# Refining a minibinder against a bacterial DUF6265 protein

The target was a bacterial DUF6265 domain-containing protein, and the starting design was a helical minibinder of 81 residues. Nothing was tested at the bench: all structures and effects on binding are model predictions.

Target sequence: MKTFIIIAFILKGFVLTTNAYTQSEKELEPKLENITWISGNWKGEAFGGQTEENWSKPSGGSMMATFKLINDGSVTFYEIEVIREVNNTLVLQLKHFNNKLEGWETKDETVDFPLKRITKNKVEFEGMTFENISPNEMNVYVGVKHKDGTVETVKFNYKRDKCN

Starting design: MEEEKVKFSKEEVKEMAQEALDEINSNDEFDPKEIFDRIKEIDRKYSNPKAKELLKAIEKIEDAIYSQILMIAYLKEILKE

Backbone model:
């Protein structure tokens, strides 16, 4: 049991809806087949280091990912993530691990991001949004709560790692 | 004389940073506020511009998980040559 003081809940999603009047933008069914562009190996930068995120293709009603942050040539922490089809929607769930793969969350605890909507080039979860820029570029936006009550959007600009 | 003083101070803060990093990465529970206070002490003793940017981010973030990530990144930056 590694986390004892604070169970951090990021409950309030950050929704980047700049054009609520784009009424022609079609909402897609909450199925993994509509978000397959997320799959692949991605490299970016955040938190003063390099980030790597690797998403499987859909299988068994799930897409699975690994994430790591690298500072100064070594891993600072890992994540294991899943996006699951459940109850006619999607949920993104993750856990954090230190550099020895010891978990931050307890056995039964996950950090959950329920789905808000899917459109052609965007998957919006509460607190996390994936944006399809091009076949080799994806943005991930994460809301980070500040002490003054504001929410800062942290942007991961990912480039696909081209493995032939 | 002055060069020896700077070397001793840098070695002192690297030791402080390693101890804090070891505590965060241990299998035991730690007090995030206590680690944050130690980071402020390190920053007061040794100026590292990239580490200072990380400290500024730590100071404004309420989220406990992101604060921990940034505290680890800070300590690793201090331990970097």
């Amino acid at each position: 049991m590694k986390t004892f003081i604070i169970i951090a809940f990021i409950l309030k999603g950050f929704v980047l809806t700049t054009n609520a009047y784009t009424q022609s933008e079609k909402e897609l069914e909450p199925k993994l087949e509509n978000i397959t562009w997320i799959s692949g190996n991605w490299k970016g930068e955040a938190f003063g280091g390099q980030t790597e995120e690797n998403w499987s293709k859909p299988s068994g009603g799930s897409m699975m990912a690994t994430f790591k942050l690298i500072n100064d040539g070594s891993v600072t922490f890992y994540e294991i993530e899943v996006i699951r089809e459940v109850n006619n929607t999607l949920v993104l769930q993750l856990k954090h691990f230190n550099n020895k793969l010891e978990g931050w969350e307890t056995k039964d605890e996950t950090v959950d991001f329920p789905l808000k909507r899917i459109t052609k080039n965007k998957v919006e979860f509460e607190g996390m949004t994936f944006e399809n820029i091009s076949p080799n570029e994806m943005n991930v936006y994460v809301g980070v709560k500040h002490k003054d009550g504001t929410v800062e959007t942290v942007k991961f600009n990912y480039k696909r790692d081209k493995c032939n | 004389m002055e060069e020896e003083k700077v070397k001793f101070s840098k070695e002192e803060v690297k030791e402080m940073a390693q101890e804090a990093l070891d505590e965060i990465n241990s299998n035991d529970e730690f007090d995030p506020k206590e680690i944050f206070d130690r980071i402020k002490e390190i920053d007061r003793k040794y100026s590292n511009p990239k580490a200072k940017e990380l400290l500024k981010a730590i100071e404004k973030i309420e989220d406990a998980i992101y604060s921990q990530i940034l505290m680890i990144a800070y300590l690793k930056e201090i331990l970097k040559e």

The binder sat with helix 4 across the target's strands and neighboring loops. Its I65, Y66, Q68, I69 and L70 covered a largely hydrophobic patch formed by the target's F47, F77, H96, W104, V142 and V144. On one side, binder residues 59 to 62 ran along target residues 144 to 147, held partly by backbone hydrogen bonds. On the other, the binder's K76 hydrogen-bonded to the target's N71, S74, V75 and T76.

Each candidate was made from the best design so far and compared with it.

## Helix 4 and the loop before it

The first candidate carried Q68R in helix 4, where the glutamine had rested against the target's W104. The verdict was a predicted gain, and the substitution was kept. Arginine stayed on W104, while the binder's N25 picked up a backbone hydrogen bond to the target's N98. Arginine's flat, positively charged tip often lies well on aromatic rings, which may explain the benefit.

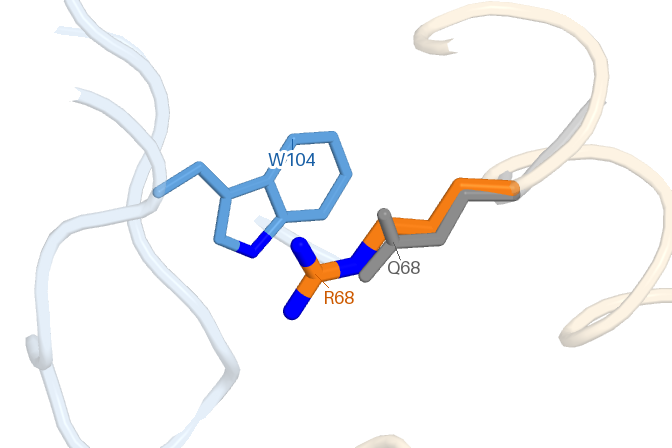
Q68R beside the target's W104, with the old side chain in gray, the new one in orange and target residues in blue. Dashes in these pictures mark polar contacts in a single prediction; some don't hold up in repeat predictions, and the text doesn't count them.

Next came D63S, in the loop before helix 4, where aspartate had only grazed the target's K145. Binding-wise, the variant was predicted to be essentially unchanged, and it was set aside. Serine grazed K145 too, and the binder's I65 lost contact with the target's W104. The negative charge at position 63 apparently contributed little.

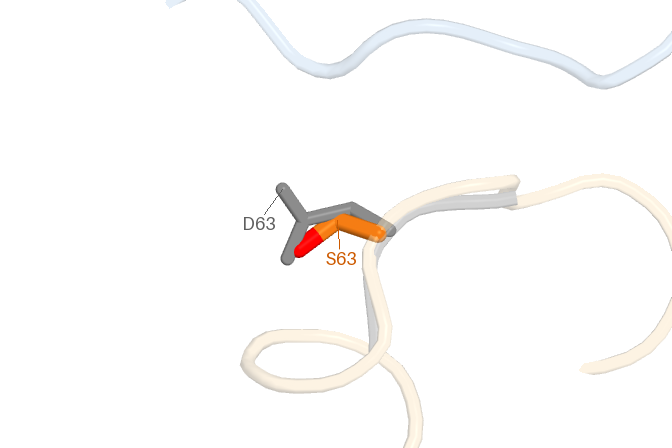
D63S, with no target residue near enough to be drawn.

A73V enlarged a helix 4 alanine that lay just within reach of the target's F47 and N71. Owing to this substitution, the modelled complex strengthened greatly, and it became the best design so far. Valine brushed the target's L69 and T76 as well as F47 and N71. Elsewhere, the binder's D63 gained a backbone hydrogen bond with the target's K145, and its K80 formed a salt bridge with the target's D72, although its E77 also approached that like charge. Valine's own contacts were light for such an effect, so it may have filled a small gap and helped the whole helix settle.

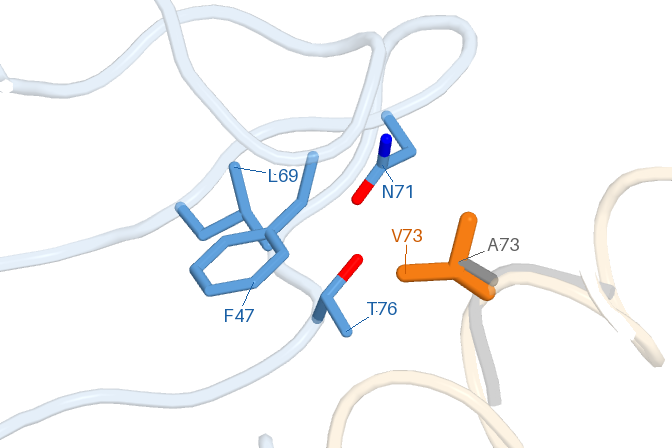
A73V with the target's F47, L69, N71 and T76.

## The margins of the interface

N25Q lengthened the helix 1 residue that made a backbone hydrogen bond to the target's N98. The prediction came back neutral, so asparagine stayed. Glutamine preserved that bond and added others to the target's N99 and the backbone of T76. Such bonds may gain little when they merely replace bonds to water.

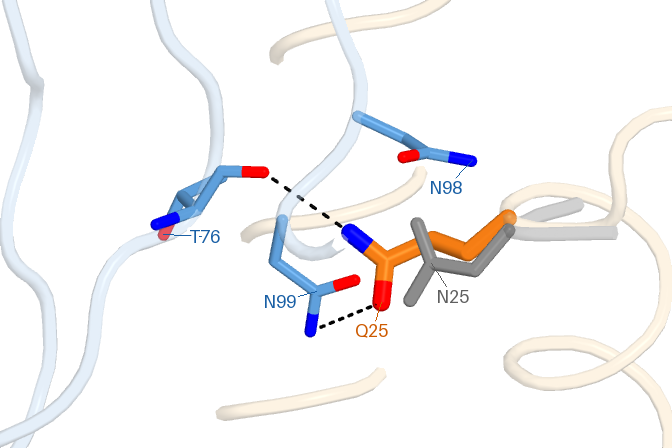
N25Q with the target's T76, N98 and N99.

E59W placed a large aromatic residue in helix 3, where glutamate had made a backbone hydrogen bond to the target's K147. Predicted binding was about the same, and the candidate was dropped. Tryptophan retained the bond but found nothing new to rest on, suggesting that the main chain did the work here.

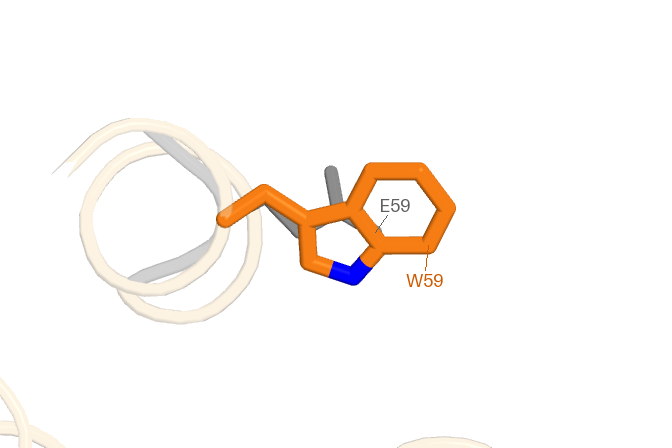
E59W, with no target residue within drawing range.

K60R altered the neighboring lysine, which lay against the target's H146 and shared a backbone hydrogen bond with K147. The modelled complex held much as before, and lysine remained for now. Arginine reproduced both interactions, as might be expected of another long, positive side chain.

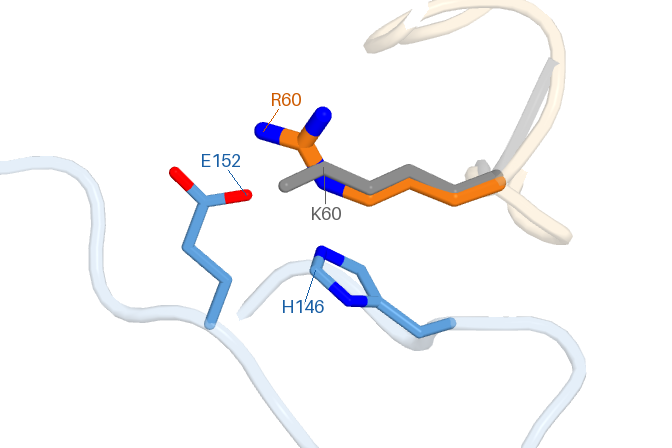
K60R with the target's H146 and E152.

The next candidate combined N25T, K50T, D63Q and R68V. The binder's N25 and D63 had made backbone hydrogen bonds with the target's N98 and K145, respectively. K50 in helix 3 had skimmed the target's G48, and R68 had covered the target's W104. The verdict was a large predicted loss, and all four were discarded. The model could not place this binder reliably, so no new contacts could be read. Removing arginine from W104 is a plausible cause, given the earlier benefit of Q68R, but none of these substitutions was tried alone.

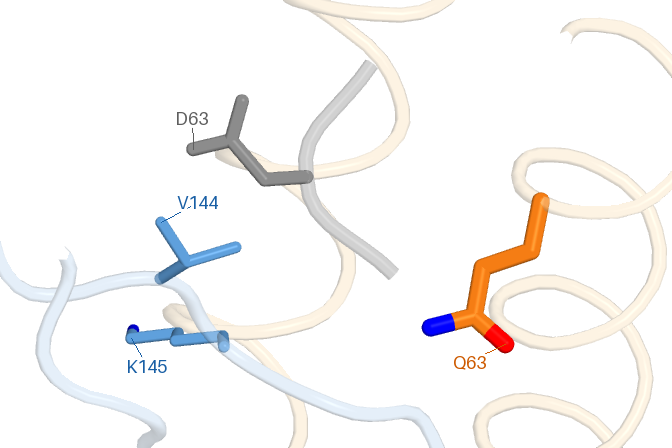
D63Q near the target's V144 and K145, with the variant laid onto the earlier design's pose.

## Around the target's V144 and F47

I61V and Y74F were tried together. The binder's I61, in the loop, had leaned on the target's V144, while Y74 in helix 4 had no lasting contact with the target. Binding-wise, the variant was predicted to be improved, and both were carried forward. Valine still met V144, and phenylalanine still made no steady contact. The contacts did not explain the gain, and neither substitution could be credited separately.

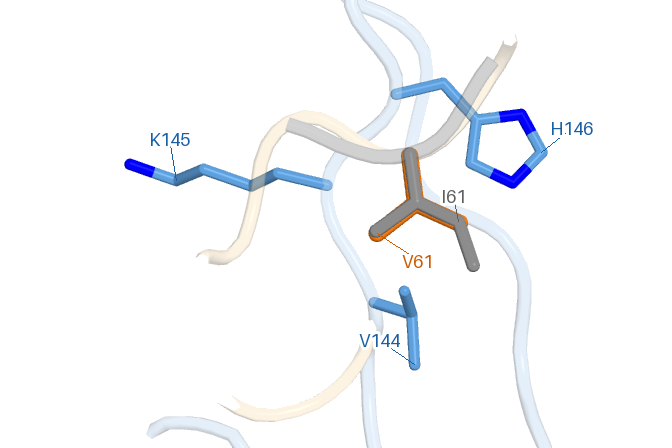
I61V with the target's V144, K145 and H146.

The following candidate brought together E4K, K60R, Y66M and I72L. E4 in helix 1 had no steady partner on the target, and K60 lay along the target's H146 and K147. In helix 4, Y66 had touched the target's F47, V142 and V144, and I72 its T76 and W104. With these substitutions the modelled complex strengthened, and all four were kept.

K4 made no steady contact, while R60 and L72 preserved their predecessors' contacts. M66 held the target's F47 and V144 but let go of V142, and the binder's V73 now sat firmly on F47. The target's D72 lost both its unfavorable closeness to the binder's E77 and its salt bridge with K80. Flexible methionine and helix-friendly leucine may have let helix 4 fit more closely. K60R had been neutral alone in an earlier design, but the individual contributions here remained unresolved.

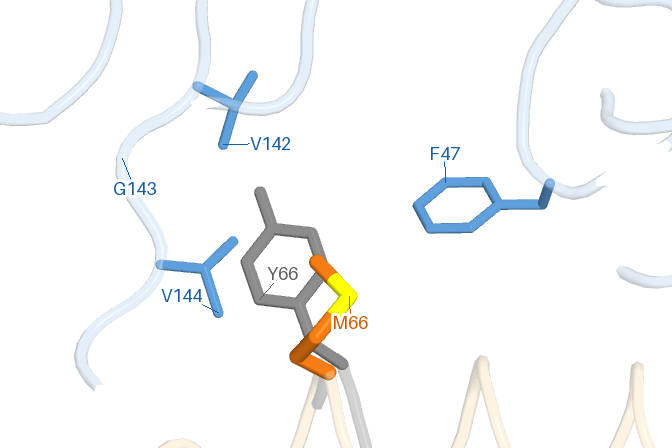
Y66M with the target's F47, V142, G143 and V144.

## The binder's loops and outer positions

Y46F was paired with E62D. The binder's Y46 was a loop residue without steady target contact. E62, also in a loop, lay against the target's K145, H146 and K147, and by now formed both a backbone hydrogen bond and a salt bridge with K145. The predicted verdict was neutral, and neither was adopted. F46 gained no partner. The shorter D62 kept the backbone bond and the contacts with H146 and K147, but lost the salt bridge and packing with K145. The binder's I65 newly reached the target's V111. The salt bridge therefore seemed dispensable, at least in this combination.

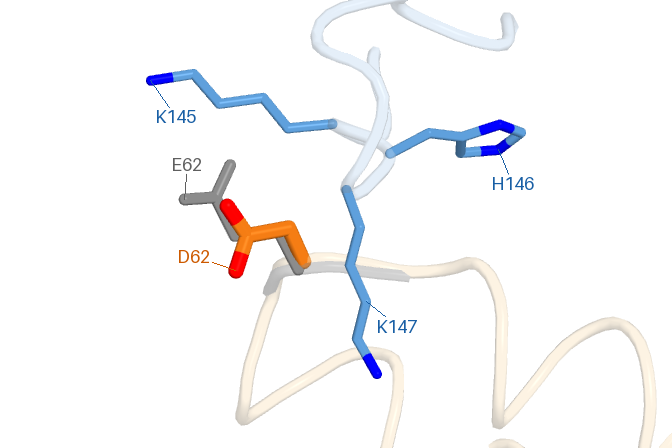
E62D with the target's K145, H146 and K147.

Y46F was then tried alone, removing only the hydroxyl from that uninvolved tyrosine. Predicted binding was effectively unchanged, so tyrosine stayed. Phenylalanine again found no steady contact, which suggested that the previous result had not hidden two large, opposing effects.

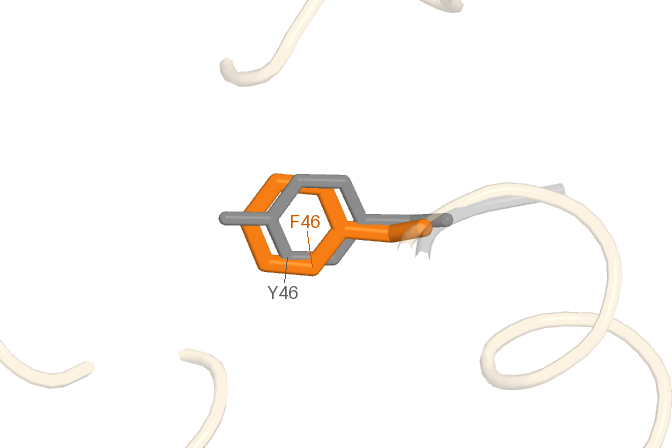
Y46F, with no target residue close enough to appear.

E29K reversed the charge of a binder loop residue that had no consistent target contact. The modelled complex stayed much as it was, and the substitution was left behind. Lysine made no steady contact either, so the charge was probably too remote to matter.

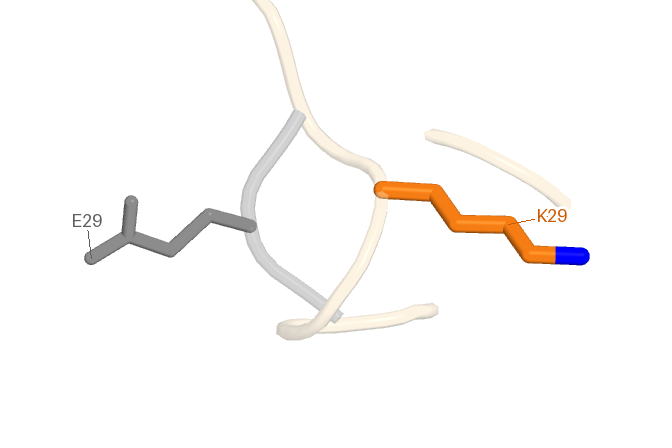
E29K, with the old binder laid onto the new pose and no target residue near enough to draw.

V13L enlarged a helix 1 residue that likewise had no stable contact with the target. The prediction was neutral, and valine was retained. Leucine remained out of contact, although the binder's N25 now rested against the target's N98. The binder seemed to absorb the extra bulk with little consequence.

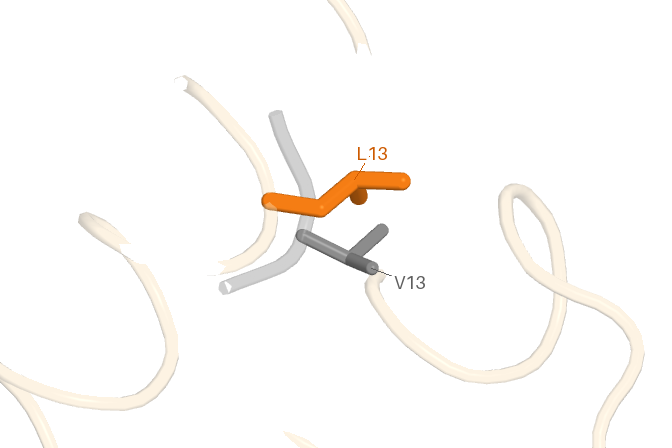
V13L, with no target residue in drawing range.

## From the target's K145 to D72

Another candidate combined E62Q, R68K, V73P and K80S. The binder's E62 had engaged target residues 145 to 147, while along helix 4, R68, V73 and K80 had touched the target's W104, F47 and D72, respectively. Predicted binding was severely impaired, and the set was rejected.

Q62 kept its backbone bond and packing with the target's K145, but lost the salt bridge and the contacts with H146 and K147. K68 still met W104, S80 still met D72, and the binder's N25 rested on the target's N98. P73 left the target's F47 for N71. Proline lacks the backbone hydrogen that a helix needs for its internal bonds, making V73P a likely culprit, though it was never tried alone.

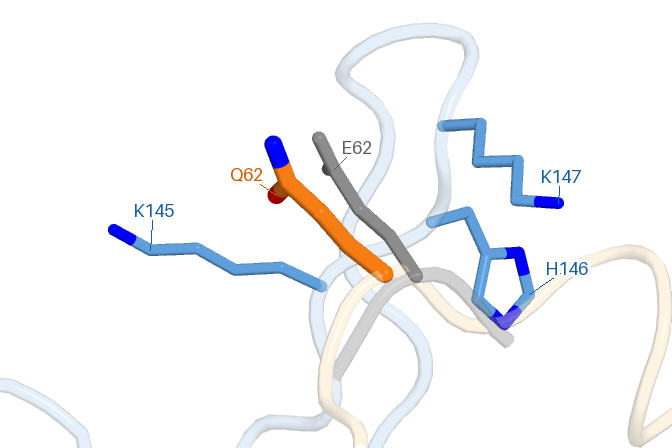
E62Q with the target's K145, H146 and K147.

K80S was then made by itself, shortening the helix 4 lysine that touched the target's D72. The modelled complex held about as well as before, and lysine was retained. Serine maintained the contact, so the positive charge appeared unnecessary, and this substitution alone was unlikely to explain the preceding loss.

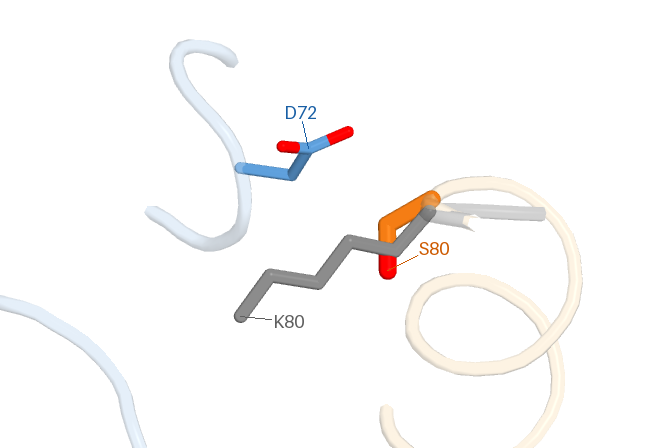
K80S beside the target's D72.

## The whole interface

The best design overall carried E4K, K60R, I61V, Y66M, Q68R, I72L, A73V and Y74F. Its interface was modelled with confidence, and it was predicted to bind far better than the starting design.

Final design: MEEKKVKFSKEEVKEMAQEALDEINSNDEFDPKEIFDRIKEIDRKYSNPKAKELLKAIERVEDAIMSRILMLVFLKEILKE

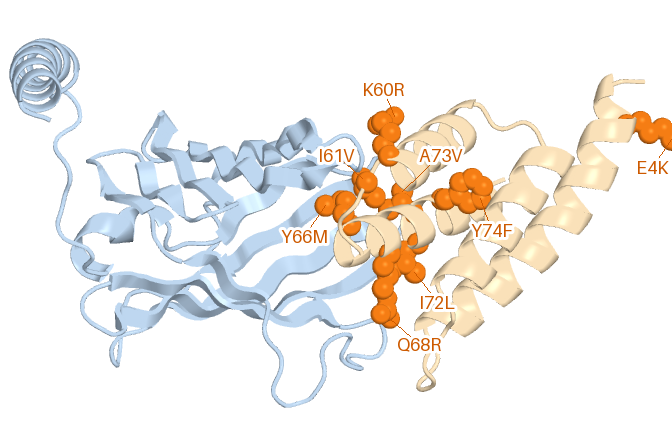
The final complex, with the target in pale blue, the binder in pale orange and side chains that differ from the start as orange spheres.

The predictions favored an intact helix 4 presenting hydrophobic side chains to the target's aromatic patch. The clearest preferences, each shown by a single substitution, were valine over alanine at binder position 73, beside the target's F47, and arginine over glutamine at 68, against W104. The binder's M66 and L72 suited the same surface, though they arrived as part of a group. Its I65, I69 and L70 completed the patch, and K76 hydrogen-bonded to the target's N71, S74 and T76. These last four were never varied, so their importance was inferred from contacts alone.

Beside target residues 144 to 147, the favored design combined backbone hydrogen bonds from binder positions 59, 60 and 62 with a compact hydrophobic residue at 61 against V144. Position 60 accepted either lysine or arginine, and 62 either acidic residue. Extra bulk at 59, extra hydrogen bonds at 25 and the substitutions tried at 13, 29, 46 and 80 brought no predicted benefit. The predictions argued for avoiding proline within helix 4 and for caution in replacing R68, although both warnings came from candidates with several substitutions.